Designing a minibinder against a Legionella CBS domain protein

A binder for this site on a CBS domain protein from Legionella had to cover a mostly helical surface where nonpolar side chains lay among charged ones. Covering nonpolar groups releases water favorably, whereas burying a charge without a partner is costly. All structures and outcomes here were computed rather than measured, with binding inferred from models of each complex.

Target sequence: MQVKEIMTSKPEFLLTTATITEAAKKMRELDTGFLPIGDKEKDKIVGILTDRDLVISALANKNPLDTPVKNVMHKDVWYCFESDDVKKAHESMKEKKIRRLIVLNKDKKLSGVLSLGDIALHCDTKLSGEALKKISVH

Starting binder sequence: SDYLEENPTPEQEREFERRLREAQRRVANPEDDIALHRAFVALIEDDVENFLAYLTLFLRYVARQRARRAQ

Co-folded model of the target and the binder:
């Protein structure tokens, strides 16, 4: 099974110049705790940001609410390719102790986001519908 | 064909059984496979290491239960 079959496609992202307030609002709007961060001048993803990062920045470190996300984001972009096997992507998550990966296409452009939640949702879909349809076909 | 070709260890099987029993206690109808699955995922979501093994075991469990119900 390839990552592209279960990933969240066409993910929204923020630019490095977005504020931590804007990031929190976008996370609320999208119901997500994870955002890719892009650099307009480099035309690529240059970081990732989590809701935990926002809590630590604003509450623990007391950074101003207009702090740019580039100042608090993780600059080591954790990624896999859309053609990768899901087991390989999961091994990367185990190695890095993370629950999400950026997904790139063969041209190294943003293609999606893969999470443990996406893996669980695929199992949910199999339980609710696909298994019953396959039984009825045969 | 699927990431479900994981080969769980006996230790993972024992821990799976404990987490499955807890998920069954948390749901109103343990025969509702969707509700049970969501309760089970909530109990394992922080265990990145064993996540696929527990999902593999869970799907095998549901397949056996559905086969028994169909008889």
């Amino acid at each position: 099974m390839q990552v592209k079959e279960i990933m969240t496609s066409k993910p929204e992202f923020l630019l490095t110049t977005a504020t931590i307030t804007e990031a929190a609002k976008k996370m609320r709007e999208l119901d997500t705790g994870f955002l890719p961060i892009g650099d307009k001048e480099k035309d690529k993803i240059v970081g990732i940001l989590t809701d935990r990062d926002l809590v630590i920045s604003a509450l623990a470190n007391k950074n101003p609410l207009d702090t740019p996300v580039k100042n608090v984001m993780h600059k080591d972009v954790w990624y896999c390719f859309e053609s990768d096997d899901v087991k390989k992507a999961h091994e990367s998550m185990k190695e890095k102790k993370i629950r999400r990966l950026i997904v790139l296409n063969k041209d190294k452009k943003l293609s999606g986001v893969l999470s443990l939640g996406d893996i669980a949702l695929h199992c949910d879909t199999k339980l609710s519908g696909e298994a019953l349809k396959k039984i009825s076909v045969h | 064909s699927d990431y479900l070709e994981e080969n769980p260890t006996p230790e993972q099987e024992r821990e799976f059984e404990r987490r499955l029993r807890e998920a069954q206690r948390r749901v109103a109808n343990p025969e509702d496979d969707i509700a049970l699955h969501r309760a089970f995922v909530a109990l394992i979501e922080d265990d990145v290491e064993n996540f696929l093994a527990y999902l593999t075991l869970f799907l095998r469990y549901v397949a056996r239960q559905r086969a028994r119900r169909a008889q």

The 71-residue binder met the target mainly through its second and third helices, along with a loop near its amino terminus. Each new design was made from the best design so far and compared with it.

The first design combined H37F and D46W. In the binder's second helix, His37 rested against the target's Ala120, Cys123, Asp124 and Leu127, while Asp46, in the following loop, had no steady partner. The pair was predicted to be helpful, and both mutations were carried forward. Phe37 kept the same neighbors and Trp46 lay against target Arg99, although binder Glu45 lost its salt bridge to Arg99 and binder Leu59 lost touch with target Cys123. Either new ring might have improved packing, but this design could not separate their effects.

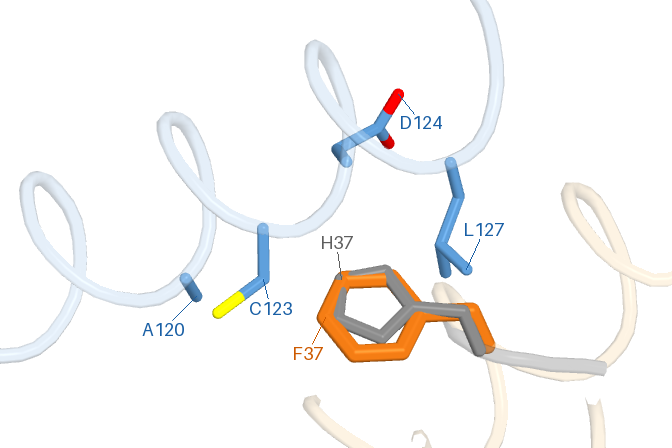
H37F is shown with the old side chain in gray, the new one in orange, and target Ala120, Cys123, Asp124 and Leu127 in blue. In every panel, a dashed line is a polar contact in that particular model; the text follows the consensus of the predictions, so the two can differ.

I34L changed a second-helix isoleucine that touched the target's Leu127 and Ser128. The result was a poorer predicted binder and was set aside. Leu34 kept both contacts and also reached target Asp124. Moving the side chain's branch may have put nonpolar atoms awkwardly near that carboxylate, a reminder that an added contact need not be favorable.

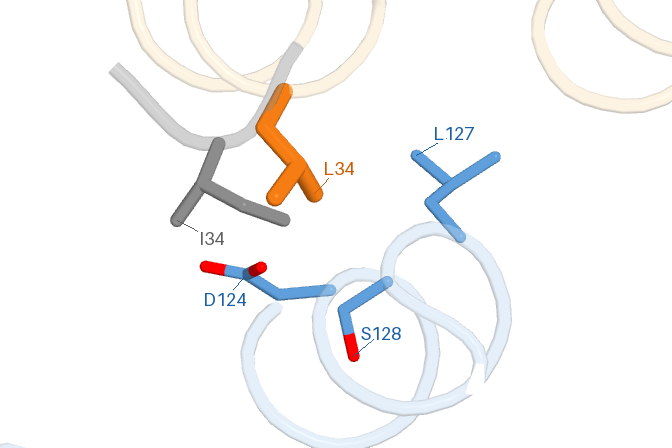
I34L is shown beside target Asp124, Leu127 and Ser128.

R38A shortened the second-helix arginine that formed a salt bridge with target Asp124. This design was expected to be a much weaker binder. It could not be placed on the target with confidence, so its contacts were unknown. Alanine has neither the reach nor the charge of arginine, and probably left Asp124 without a partner.

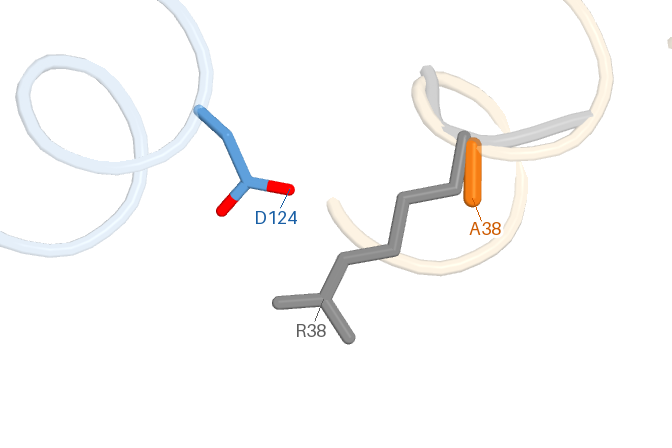
R38A is shown near target Asp124, with the variant laid onto the earlier design's pose.

Another design paired R38M with F51V. The binder's Arg38 bridged to target Asp124, and its Phe51, in the third helix, lay against target Leu116 and Ile119. Together the mutations were predicted to be very harmful, and no reliable complex emerged. Methionine kept much of arginine's length without its charge, while valine offered less nonpolar surface than phenylalanine. Either loss could have been responsible.

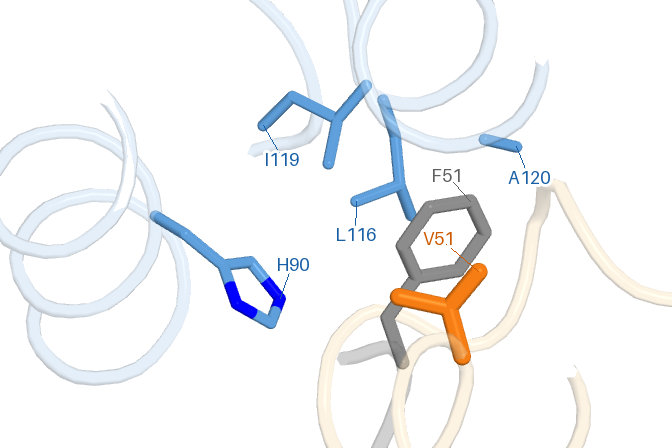
F51V is shown with target His90, Leu116, Ile119 and Ala120.

V48E placed an acid near the start of the third helix, where Val48 touched the target's Met93, Lys94, Arg99 and Leu116 and made a backbone hydrogen bond to its His90. The design was a far poorer predicted binder, with no dependable placement. Although lysine and arginine were nearby, valine probably sat among the nonpolar parts of these side chains, where a carboxylate would be costly to bury.

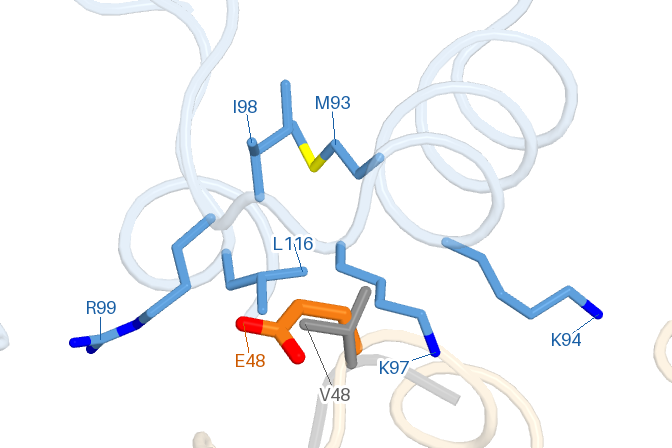
V48E is shown among target Met93, Lys94, Lys97, Ile98, Arg99 and Leu116.

At the end of the second helix, E45V replaced a glutamate that only grazed the target's Arg99 and Leu116. The mutation was predicted to be harmful. Val45 brushed the same residues just as lightly, so the contacts did not explain the result. A lost attraction to Arg99, or valine's low preference for helices, may have contributed.

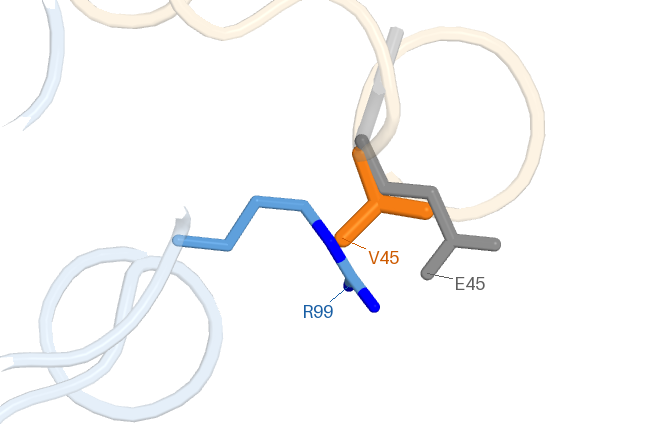
E45V is shown next to target Arg99.

T56E altered a third-helix threonine that had no lasting contact with the target. This design was expected to be a stronger binder and became the best design so far, now carrying H37F, D46W and T56E. Glu56 found no steady partner either. Elsewhere, binder Phe58 gained contact with target Leu127, and binder Phe51 lost contact with target Ile119. The benefit was presumably indirect, perhaps because glutamate suits a helix better than threonine does.

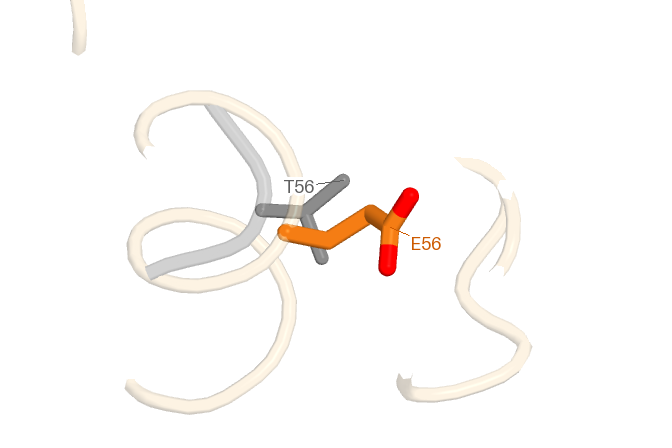
T56E is shown with no target residue close enough to be drawn.

Farther along the third helix, L59Y replaced a leucine that lay against target Cys123 and Leu127 in the current model. The outcome was a much poorer predicted binder. Tyr59 still touched Leu127 but met target Lys126 in place of Cys123. The longer, rigid side chain with its polar tip apparently could not settle into the space that leucine had filled.

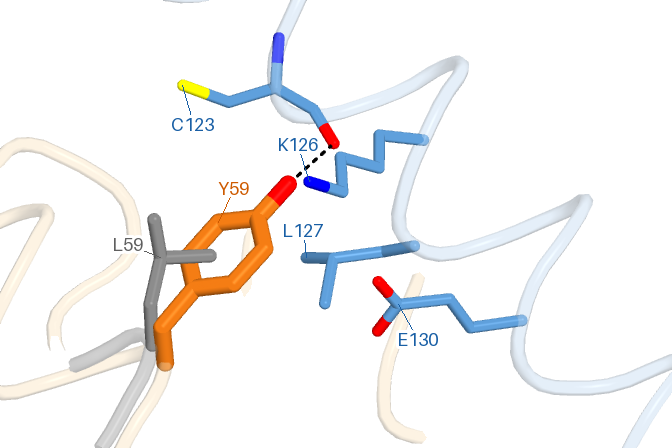
L59Y is shown with target Cys123, Lys126, Leu127 and Glu130.

F51V and L52F changed adjacent third-helix residues together. Phe51 touched target Leu116, and Leu52 sat against target His90 and Ile119. The combination was predicted to be very harmful, and the binder's position became uncertain. Shifting the aromatic bulk by one residue may have opened a gap at one spot and crowded the next. With F51V not tested alone, its share remained unknown.

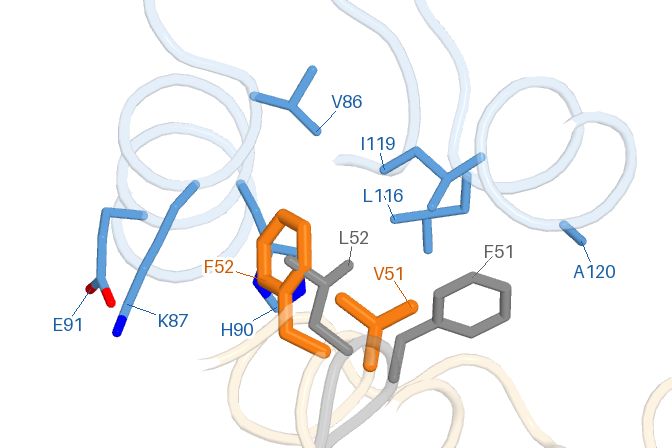
L52F and F51V are shown with target Val86, Lys87, His90, Glu91, Leu116, Ile119 and Ala120, with the variant laid onto the earlier design's pose.

F37L exchanged the second-helix ring that contacted target Ala120, Cys123, Asp124 and Leu127 for a smaller aliphatic side chain. The design was expected to be a weaker binder. Leu37 retained the other neighbors but no longer reached Ala120, which suggested that this patch called for size and shape as well as nonpolar character.

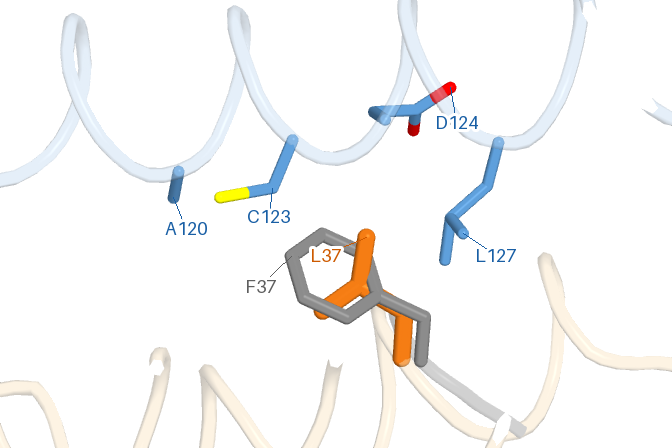
F37L is shown against target Ala120, Cys123, Asp124 and Leu127.

V48A trimmed the valine that now nestled among target Met93, Lys94, Ile98, Arg99 and Leu116, with its backbone hydrogen bond to target His90. This was a far poorer predicted binder, for which no trustworthy arrangement was found. Alanine introduced no charge and favors helices, so the likely cause was the loss of the two methyl groups that had filled this pocket.

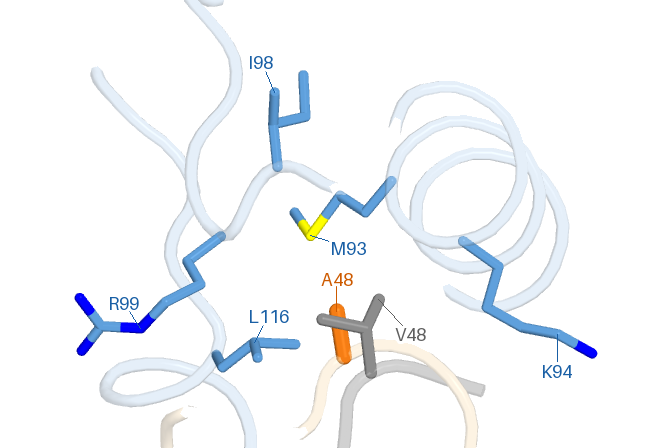
V48A is shown among target Met93, Lys94, Ile98, Arg99 and Leu116.

L52V shortened the third-helix leucine that leaned on target His90 and Ile119. The mutation was predicted to be very harmful, leaving the binder without a well-defined position. Valine branches closer to the backbone, so it may have fallen short of those residues while also making the helix less stable.

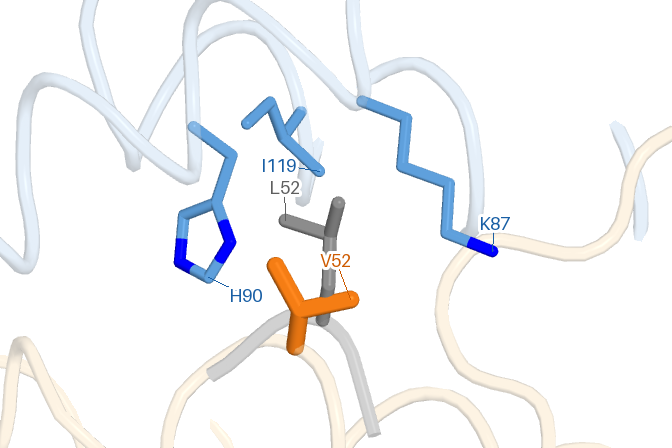
L52V is shown beside target Lys87, His90 and Ile119.

F37H restored the starting histidine where Phe37 covered target Ala120, Cys123, Asp124 and Leu127, leaving binder Trp46 and Glu56 in place. The design was expected to be a much weaker binder and gave no convincing complex. This isolated the value of Phe37, at least in this background. Since leucine had cost less than histidine, nonpolar character probably mattered more than a ring alone. The contacts did not explain why histidine had allowed a defined interface in the starting design but not here.

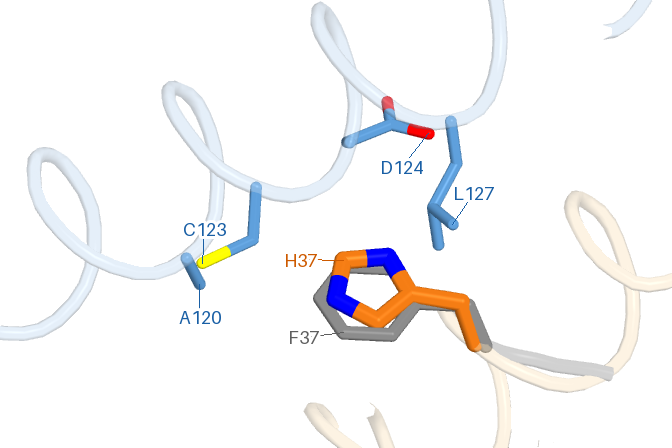
F37H is shown with target Ala120, Cys123, Asp124 and Leu127.

E45D kept the charge but shortened the side chain of Glu45, which at this stage made a backbone hydrogen bond to target Arg99. The result was a poorer predicted binder. Asp45 kept that bond and added a salt bridge to Arg99, and binder Phe51 regained target Ile119, but binder Trp46 lost its contact with Arg99. The new bridge may have drawn the arginine away from the tryptophan. Aspartate also shares valine's lower helix preference, which could account for both results at this position.

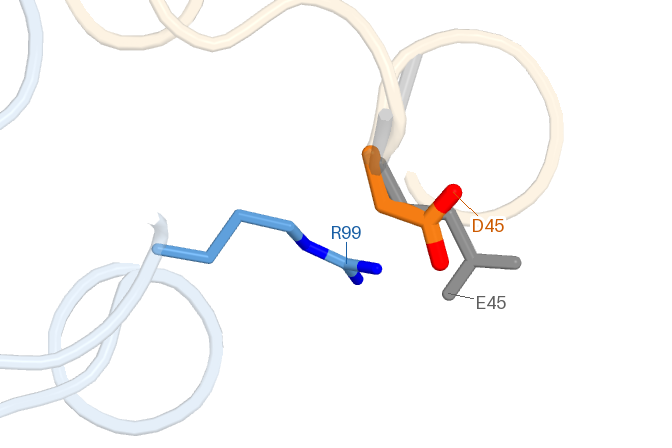
E45D is shown next to target Arg99.

In the binder's amino-terminal loop, L4M replaced a leucine in glancing contact with target Met1, Lys87 and Cys123. It was predicted to be harmful. Met4 lightly brushed target Lys87, Ile119 and Cys123, while binder Phe51 gained target Ile119 and binder Phe58 lost target Leu127. The loop may have influenced how the third helix sat, though such faint contacts offered no firm explanation.

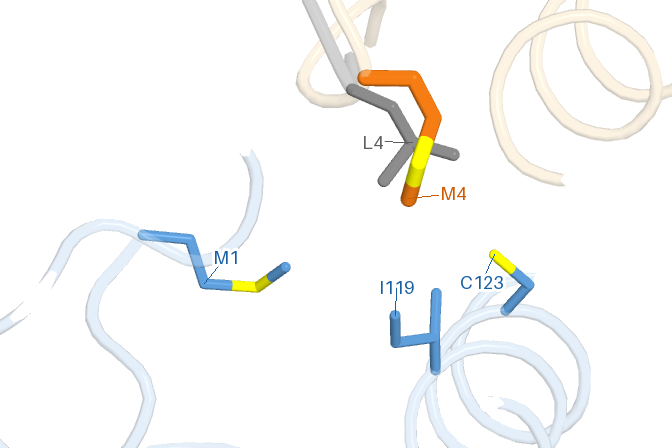
L4M is shown near target Met1, Ile119 and Cys123.

L4D put a short acid in place of the same leucine, which skimmed target Met1, Lys87 and Cys123. This design was expected to be a far weaker binder. Asp4 made no steady contact, although binder Glu5 now touched target Lys87 and binder Phe51 touched target Ile119. Aspartate probably preferred water to this surface. Its larger penalty compared with methionine suggested that a nonpolar residue helped to seat the loop.

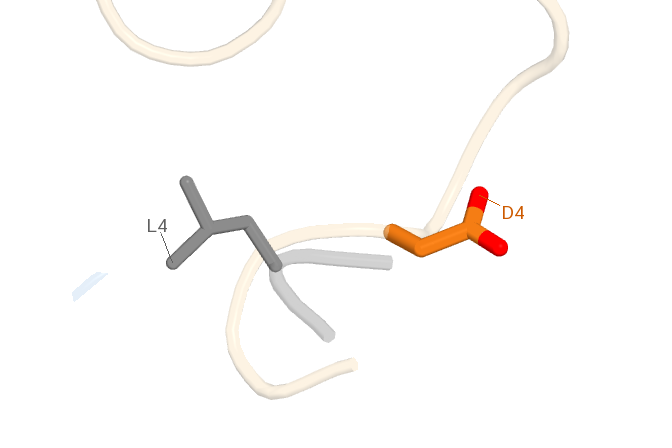
L4D is shown with the old binder laid onto the new pose and no target residue close enough to be drawn.

V48P introduced proline into the third helix, where Val48 contacted target Met93, Lys94, Ile98, Arg99 and Leu116 and made its backbone hydrogen bond to target His90. The mutation was predicted to be very harmful, and no reliable placement resulted. Proline constrains the backbone and lacks valine's forked shape, so it probably fitted this pocket poorly.

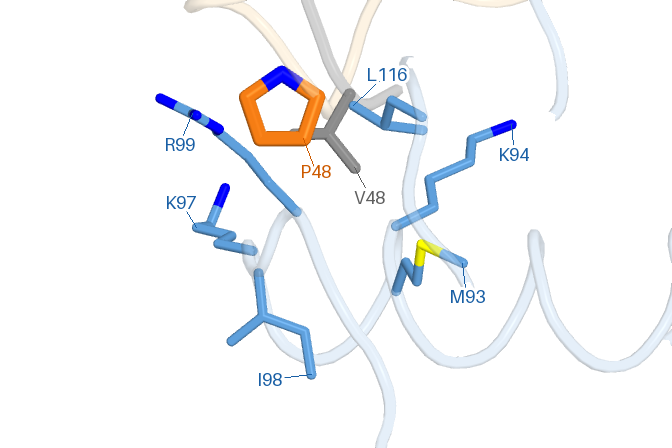
V48P is shown among target Met93, Lys94, Lys97, Ile98, Arg99 and Leu116.

R19L replaced a first-helix arginine that had no consistent partner on the target. The design was a better predicted binder, and the mutation was kept. Leu19 did not engage the target steadily either, so the contacts gave no explanation. It might have improved packing within the binder or removed an unfavorable charge.

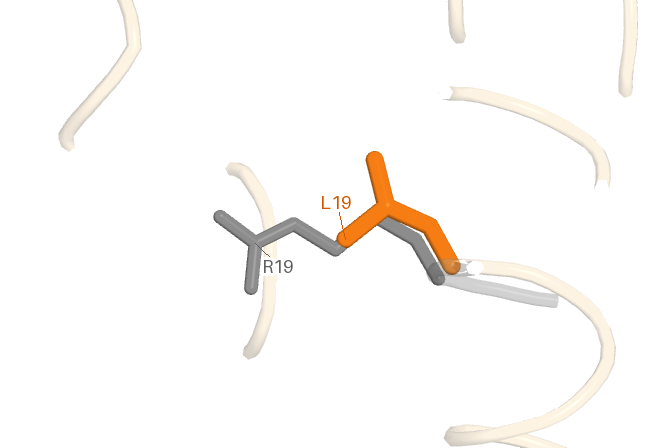
R19L is shown with no target residue close enough to be drawn.

The best design overall carried R19L, H37F, D46W and T56E. It had a confidently modelled interface and was expected to be a much stronger binder than the starting design.

Final binder sequence: SDYLEENPTPEQEREFERLLREAQRRVANPEDDIALFRAFVALIEWDVENFLAYLELFLRYVARQRARRAQ

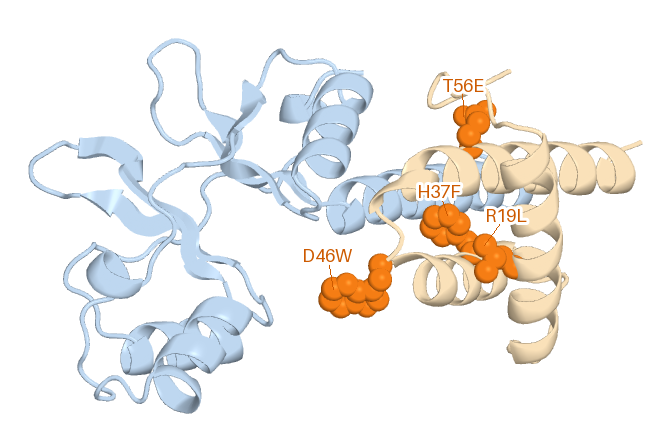
The whole final complex is shown with the target in pale blue, the binder in pale orange, and the side chains that differ from the start as orange spheres.

The predictions favored closely fitted nonpolar side chains along the target's helices. On the binder, these were Phe37 over target Ala120, Cys123 and Leu127, Val48 in the pocket around target Met93 and Leu116, Leu52 against target His90 and Ile119, and Leu59 against target Cys123 and Leu127. They also favored the binder's Arg38 opposite target Asp124, and the retention of its Ile34, Glu45 and Leu4. Binder Trp46 on target Arg99 and binder Phe51 on target Leu116 and Ile119 belonged to the best interface, though neither was tested alone. Away from the contact surface, binder Glu56 and Leu19 were preferred.

The predictions disfavored shrinking the side chains at binder positions 37, 38, 48 and 52, placing an acid at 4 or 48, and using histidine at 37, proline at 48 or tyrosine at 59. Even a new contact or salt bridge did not guarantee a better predicted binder.